The target is an antitoxin Xre/MbcA/ParS-like toxin-binding domain-containing protein from Paenibacillus.

Target sequence: MRDIYLKEFKPENWANMVQIYQERYAQVDPAIRAKVVESKIPKEIQIVLLPDMGEYLLTWMDRKVPALGNETPLDYLKSEEGTKALKAAILRMPR

Starting antibody Fv, numbered sequentially along each chain: VH: QVQLVQSGAEVKKPGSSVKVSCKASGGSDDEVYVSWVRQAPGQGLEYLGEVFPDDNYPNYNKKFKGRVTITADKSTSTAYMELSSLRSEDTAVYYCAREKMFSPDERTYQEYWGQGTMVTVSS VL: DVVMTQSPLSLPVTLGQPASISCRSSQSLLQFNGKYYLNWFQQRPGQSPRRLIYKSSIRDSGVPDRFSGSGSGTDFTLKISRVEAEDVGVYYCMQVTLLPYTFGQGTKLEIK

Structure prediction before any mutation:
Amino acid sequence: MRDIYLKEFKPENWANMVQIYQERYAQVDPAIRAKVVESKIPKEIQIVLLPDMGEYLLTWMDRKVPALGNETPLDYLKSEEGTKALKAAILRMPR
Amino acid sequence: QVQLVQSGAEVKKPGSSVKVSCKASGGSDDEVYVSWVRQAPGQGLEYLGEVFPDDNYPNYNKKFKGRVTITADKSTSTAYMELSSLRSEDTAVYYCAREKMFSPDERTYQEYWGQGTMVTVSS
Amino acid sequence: DVVMTQSPLSLPVTLGQPASISCRSSQSLLQFNGKYYLNWFQQRPGQSPRRLIYKSSIRDSGVPDRFSGSGSGTDFTLKISRVEAEDVGVYYCMQVTLLPYTFGQGTKLEIK
């Protein structure tokens, strides 16, 4: 899965998704944001996923996810290419 | 294959509340969206909000601020929509819909819908 | 709120002929990956809505390939290449870019 996602990744597409989520992210309860802001999760990924997942984002980061080939999001984040692949996987969300 | 079964039709008086349930069978309950949409008789569709069952984390249409509560109980695969301070214009069929947040193949995404729940608000 | 305007509101079509439904947003929708967060739904008489298209042009699983979506910015189109009897119903577009998510007013497709 990683190689497929990495080939799909376009920085401009990710930037546009982050822009779509900025207002929603700003409306997230500050207490929830505070729990996640100090995590190792890249800020842009927090912006995109926290509005939908809330605090579960912290749990999801360590789950084996079928869409990620049963690897964890944290496993993807161990490298720059893995991070791009994770962003590409997030870009596939139907929303 | 996922099936969504909603609770039965309800008749309510103005000022009261209604709580509609949406039970899923089949499929995984992990990383799904459950959305709520209504349709007044002879009218179009209106988005109410959604919930992410894993954290019971909702997003609401601001038009319904303070009147709508959307929740989920992951242990029973059931989502709920409660609408308070009912008015006659809240008479509608209320639908739940469900979709996975992530799929390894974009072409396998599918949104499933409940059968609808008629809520009638009358004096 | 983003207003979604559909045209036409009523669409009589002869069986086997193409149909085209337009949807315009009151604000430009942001693109990503060549797509837009713009969905299309079908509601057959007496039935729940069914999503046909998501991200402006991707068919839901099990949707026949005679349905296609296209568009950009503010202007989006649902096309049916050959209308069948089972396609009778009301079609809605929905933007899922900006909260609150909003539907168009619907297009009633009927066989003439």

All structures and binding changes here are a model's predictions, not measurements.

Round 1 tries VL Y37->L in CDR-L1, and its predicted effect on binding is unfavorable. The tyrosine lies against target P94 and R95 and hydrogen-bonds to the R95 backbone. Leucine keeps only the packing against R95, and VL N33 loses a hydrogen bond to target N13. A smaller, branched side chain may fill this space less well than a ring. The starting design remains the running best.

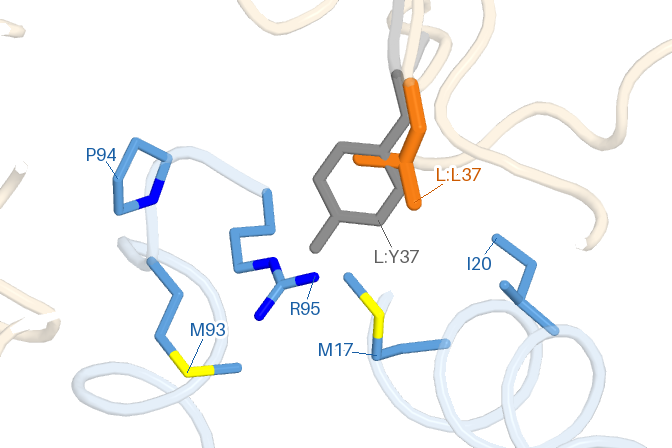
VL Y37->L near target P94 and R95, with the old side chain gray, the new one orange and target residues blue. These views use one predicted model apiece and draw its polar contacts as dashes; the text follows the consensus of the predictions, so the two can differ.

In round 2, according to the structural model, VH Y57->Q in CDR-H2 leaves binding about the same. The tyrosine touches target I32, P51, M53 and G54, whereas glutamine finds no lasting partner. VH N59 also loses its hydrogen bond to the target P51 backbone, and VH D55 shifts its packing from target Y56 to M53. The contacts do not explain why these losses cost so little. The swap is not kept.

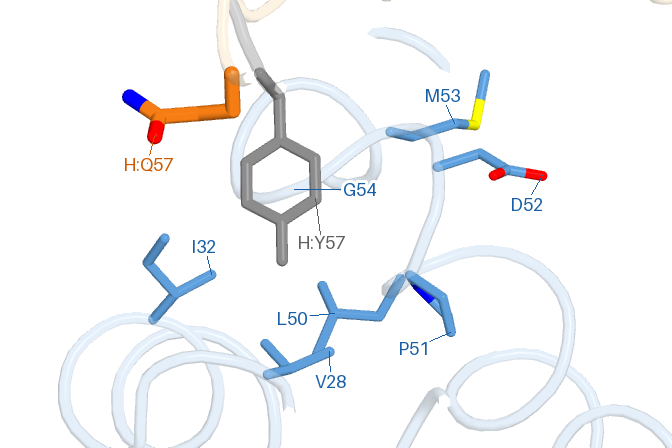
VH Y57->Q with target I32, P51, M53 and G54.

For round 3's VH F52->D variant, in CDR-H2, predicted binding deteriorates sharply. Phenylalanine rests against target D52, M53 and Y56; with aspartate, the model cannot place the antibody reliably. Removing a ring while putting a negative charge beside target D52 is a plausible cause. Phenylalanine stays.

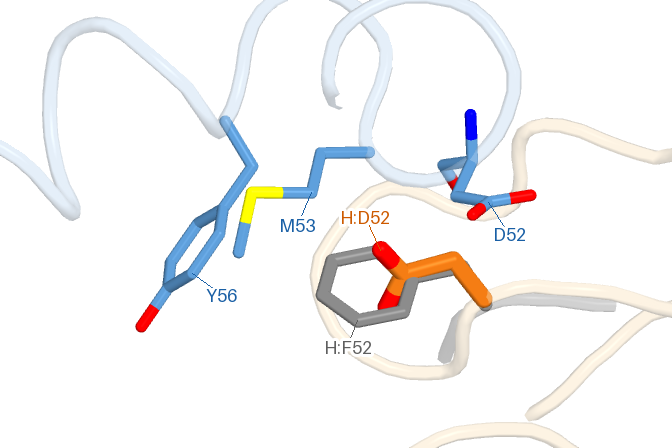
VH F52->D overlaid on the earlier pose, with target D52, M53 and Y56.

Round 4 sets VH Y109->S, in CDR-H3, against the running best, and it is predicted to underperform. Tyrosine packs against target P94, which serine only grazes, and VL Y37 loses its contact with that proline too. Aromatic faces pair well with proline rings, and serine is probably too short to substitute. The swap is dropped.

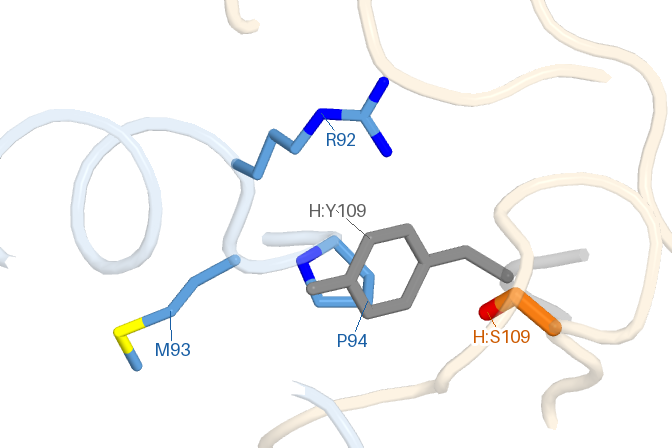
VH Y109->S beside target R92, M93 and P94.

On VH D30->W in CDR-H1, round 5: modelled binding goes down steeply. The aspartate lies against target R63 and forms a salt bridge with it, while the tryptophan variant yields no dependable complex. Lost charge pairing, added bulk or both could be responsible. Aspartate is retained.

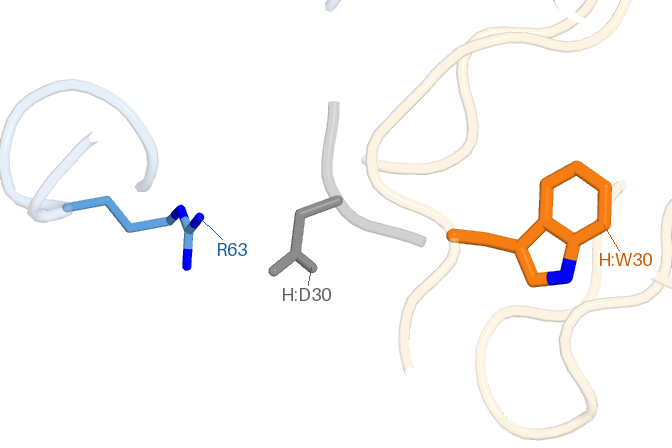
VH D30->W overlaid on the earlier pose, with target R63.

Round 6 tries VH Y33->D in CDR-H1, and its computed effect on binding is strongly unfavorable. Tyrosine packs against target D52 and R95 and hydrogen-bonds to D52. The variant's placement is uncertain, but it likely suffers from losing the ring and adding an acid where VH E50 already sits close to target D52. The running best is unchanged.

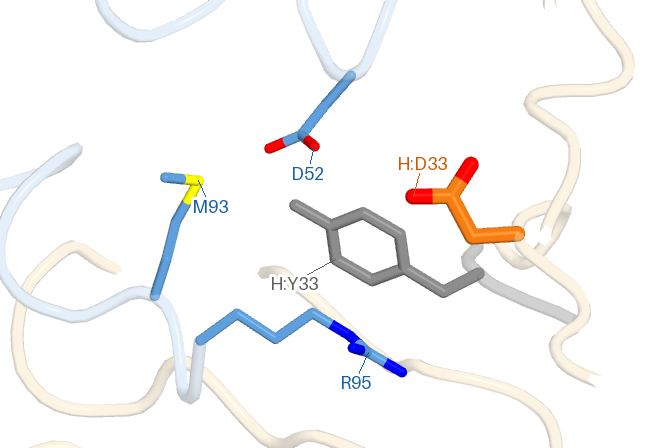
VH Y33->D overlaid on the earlier pose, with target D52, M93 and R95.

In round 7, according to the model, VH E106->Q in CDR-H3 greatly decreases binding. Both side chains touch target R92, but other contacts disappear: the hydrogen bonds from VL N33 to target N13 and from VL K55 to the target R92 backbone, and the packing of VL Y37 against target P94. Since glutamine nearly preserves the shape, the negative charge near the arginine seems to matter, even without a modelled salt bridge. Glutamate stays.

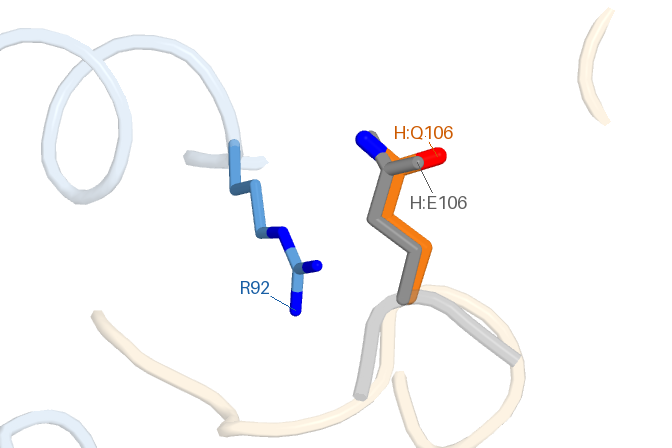
VH E106->Q beside target R92.

For round 8's VH D105->I variant, in CDR-H3, binding is expected to deteriorate severely. The aspartate only brushes target R92, yet with isoleucine the model finds no convincing arrangement. So slight a contact does not explain the loss; the aspartate may support the loop's shape or its overall charge. The swap is discarded.

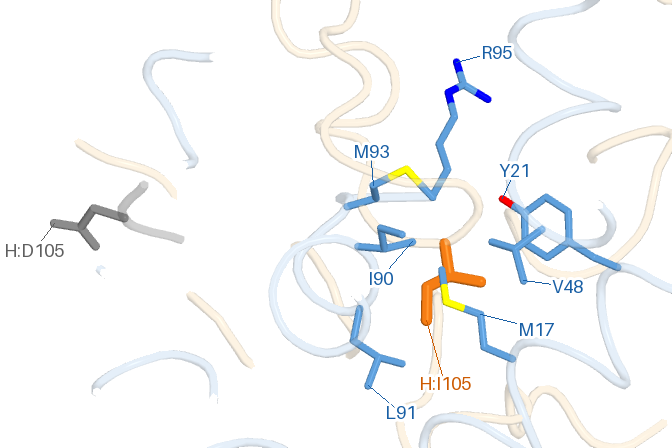
VH D105->I overlaid on the earlier pose, with target M17, I90, L91, M93 and R95.

Round 9 sets VH E31->G, in CDR-H1, against the running best, and it is predicted to fall far behind. Glutamate forms a salt bridge with target R63, hydrogen-bonds to Y56 and lies against Y56 and W60. The variant has no reliable pose, presumably because glycine offers neither the charge nor the reach for those contacts. Glutamate is kept.

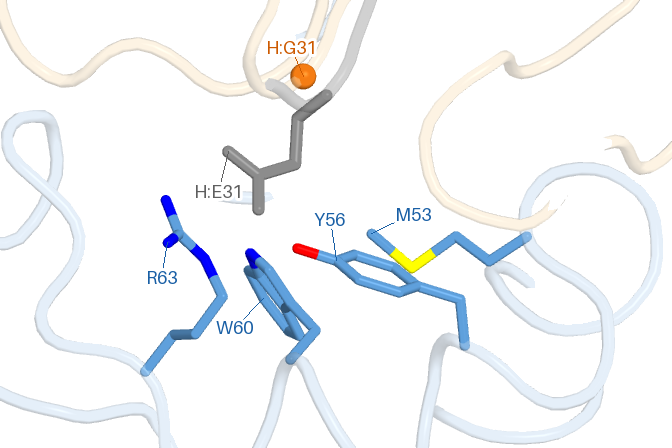
VH E31->G overlaid on the earlier pose, with target Y56, W60 and R63.

On VH E106->G in CDR-H3, round 10: predicted binding drops sharply. The side chain that met target R92 is gone, and the antibody can no longer be placed with confidence. Glycine may also loosen the loop, but what it shares with glutamine is the missing charge. The swap is set aside.

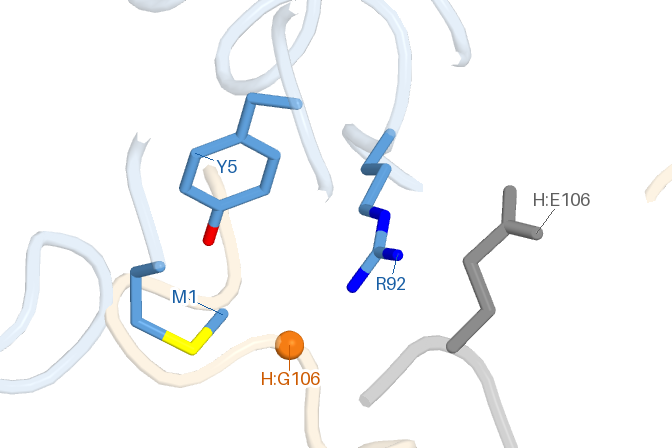
VH E106->G overlaid on the earlier pose, with target M1, Y5 and R92.

Round 11 tries VH E31->Q in CDR-H1, and its modelled effect on binding is highly unfavorable. Glutamine could in principle preserve the packing and hydrogen bonding around target Y56 and W60, but no trustworthy complex emerges. Together with the glycine result, this points to the salt bridge with target R63 as the key feature. Glutamate again stays.

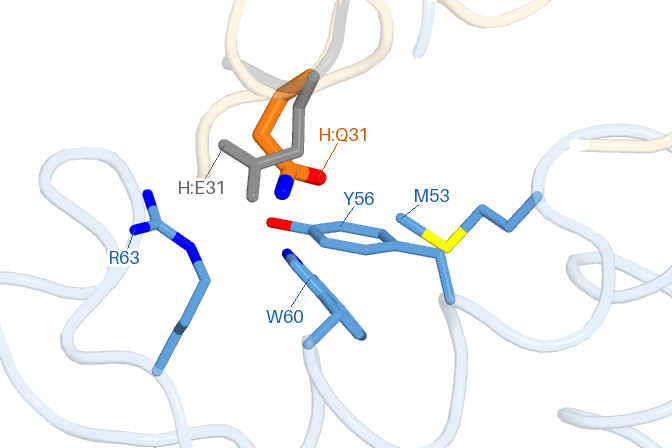
VH E31->Q overlaid on the earlier pose, with target Y56, W60 and R63.

In round 12, according to the model, VH F102->L in CDR-H3 decreases binding by a wide margin. Phenylalanine sits among target M53, W60, I90 and M93, whereas the leucine variant has no settled placement. Being hydrophobic is apparently not enough, and the shorter, branched leucine may lack the reach or shape for this pocket. It is not carried forward.

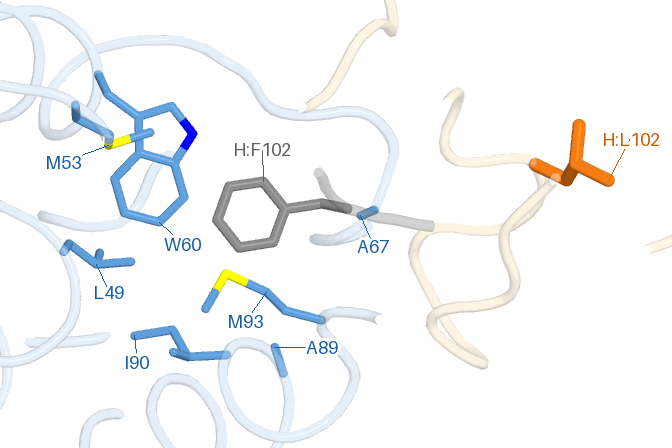
VH F102->L overlaid on the earlier pose, with target M53, W60, I90 and M93.

For round 13's VH Y33->F variant, in CDR-H1, predicted binding improves. The ring still packs against target D52 and R95, and only the hydrogen bond to D52 is lost. Alongside the aspartate result, this suggests that the ring is what counts. The contacts do not explain the gain, though burying the hydroxyl may have cost more than its bond returned. This variant becomes the running best.

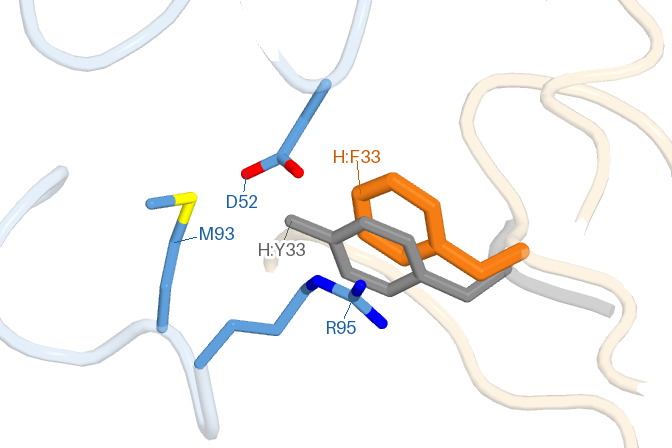
VH Y33->F with target D52, M93 and R95.

Round 14 sets VH D55->S, in CDR-H2, against that new running best, and it is predicted to outperform it. Aspartate hydrogen-bonds to the backbone of target E55 and Y56; serine bonds to the M53 backbone instead and still touches Y56. VL Y37 gains contact with target M17, while VH D54 loses a hydrogen bond to target Y56 and VH Y57 loses contact with target D52 and M53. A small, neutral hydrogen-bonding group plausibly suits the surroundings of target E55 better than another acid. The swap is carried forward with VH F33.

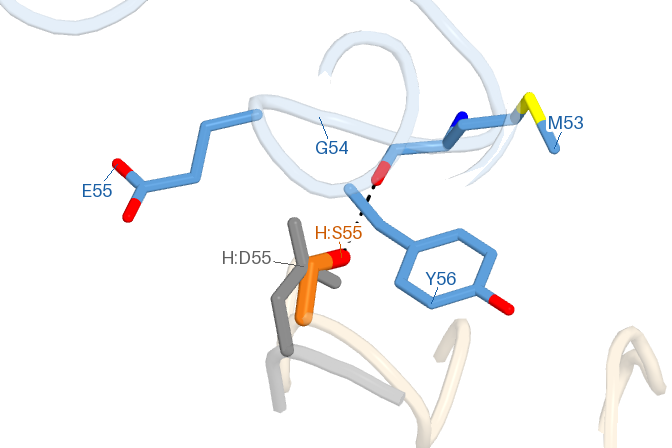
VH D55->S with target M53, G54, E55 and Y56.

On VL N33->G in CDR-L1, round 15: computed binding roughly stays put. Asparagine packs against target N13 and hydrogen-bonds to it through both side chain and backbone. Glycine scarcely reaches N13, and VL Y37 loses its contact with target M17. These interactions appear to add little net benefit. The running best keeps asparagine.

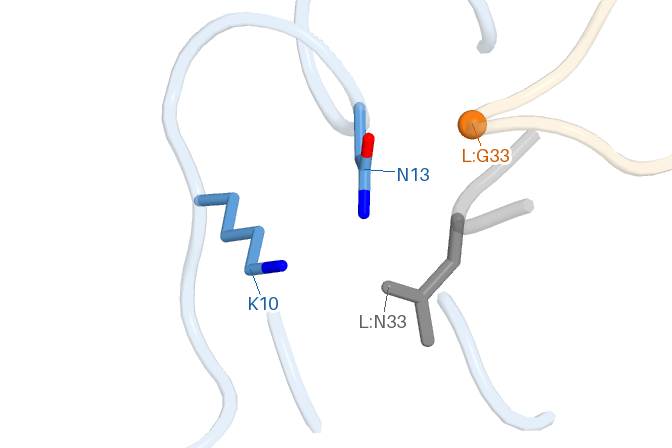
VL N33->G near target K10 and N13.

Round 16 tries VL Y37->F in CDR-L1, and its predicted effect on binding is about neutral. Phenylalanine keeps contact with target M17 and R95 and adds I20, while giving up P94 and the hydrogen bond to the R95 backbone. Leucine lost those same two contacts on the starting design and fared worse, so the aromatic ring seems more important than either. Tyrosine stays.

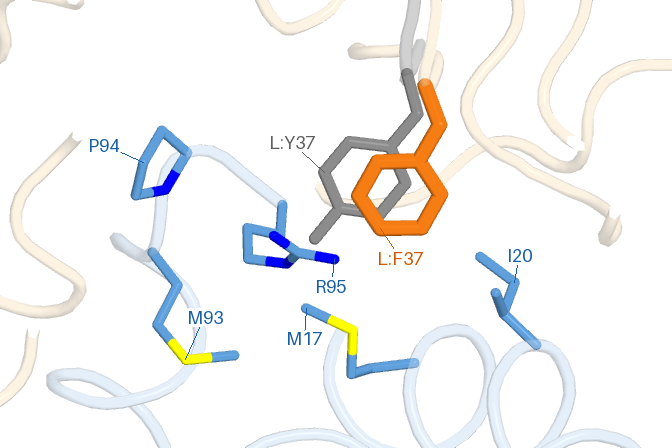
VL Y37->F with target M17, I20, P94 and R95.

In round 17, according to the model, VL F32->S in CDR-L1 leaves binding essentially unaffected. Phenylalanine rests on target M17, whereas serine only skims N13, and VL Y37 also loses target M17. As with the neighboring VL N33, this part of the loop appears tolerant of a smaller residue. The swap is not adopted.

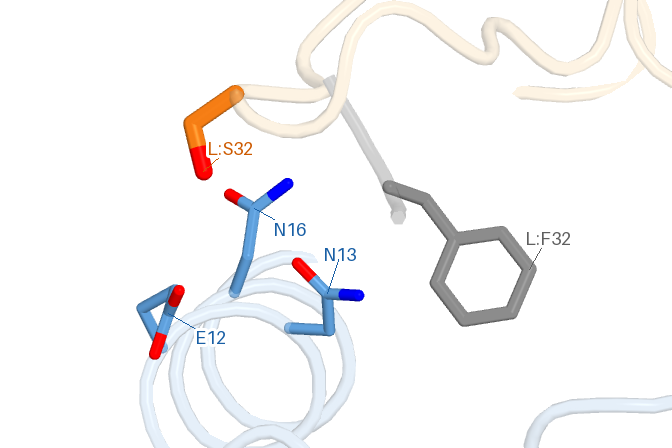
VL F32->S with the old binder overlaid on the new pose, near target E12, N13 and N16.

For round 18's VH F102->M variant, in CDR-H3, binding is predicted to improve. Methionine keeps the ring's contacts with target W60, I90 and M93 and adds A67 and A89. Elsewhere, VH N59 gains a hydrogen bond to target R24, VH M101 reaches target W60, and VL L30 moves from target I20 to N16. VH F52 loses contact with target D52, and VH P104 loses its backbone hydrogen bond to target R92. A long, flexible side chain may follow this pocket better than a rigid ring, reaching where leucine cannot. The swap is kept.

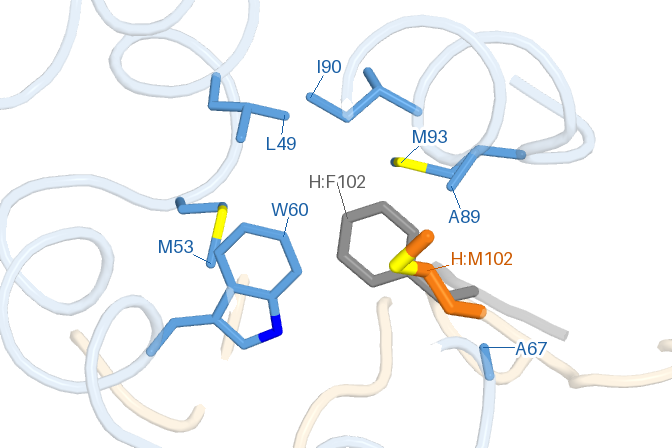
VH F102->M with target W60, A67, A89, I90 and M93.

The best design overall combines VH Y33->F, VH D55->S and VH F102->M with an unchanged VL. It is predicted to bind far better than the start, and its interface is modelled with confidence.

Final sequence: VH: QVQLVQSGAEVKKPGSSVKVSCKASGGSDDEVFVSWVRQAPGQGLEYLGEVFPDSNYPNYNKKFKGRVTITADKSTSTAYMELSSLRSEDTAVYYCAREKMMSPDERTYQEYWGQGTMVTVSS VL: DVVMTQSPLSLPVTLGQPASISCRSSQSLLQFNGKYYLNWFQQRPGQSPRRLIYKSSIRDSGVPDRFSGSGSGTDFTLKISRVEAEDVGVYYCMQVTLLPYTFGQGTKLEIK

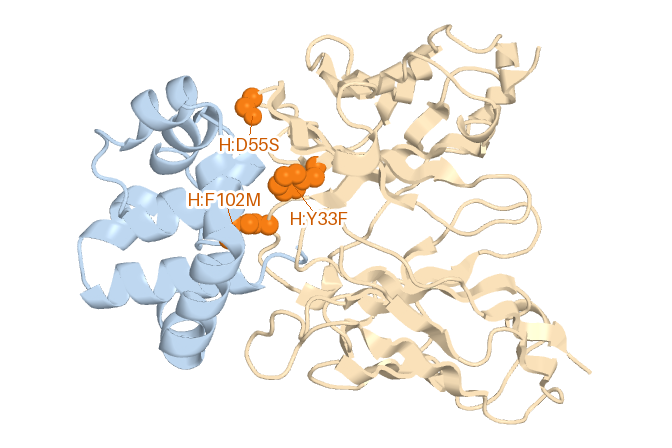
The whole final complex, with the target pale blue, the binder pale orange and the side chains that differ from the start as orange spheres.

The predictions favor a binder that meets this target's arginines with acids: VH D30 and E31 at target R63, and VH E106 near target R92. VH D105 is also worth preserving, though its role is unclear. They favor a hydrophobic side chain with reach at VH 102, where methionine does best of those tried in the pocket around target W60, I90 and M93. Aromatic rings are preferred at VH 33 and VH 52, along target D52, M53 and Y56, with phenylalanine ahead of tyrosine at VH 33. Rings also suit VH 109 and VL 37, against target P94 and R95. At VH 55, small, neutral serine is preferred to aspartate.

The predictions argue against replacing rings with acids beside target D52, neutralizing VH E31 or E106 even with glutamine, shrinking VH Y109 to serine, and using leucine at VH 102 or VL 37. VH 57, VL 32 and VL 33 each tolerate the one smaller residue tried, so they appear to leave the most room for variation.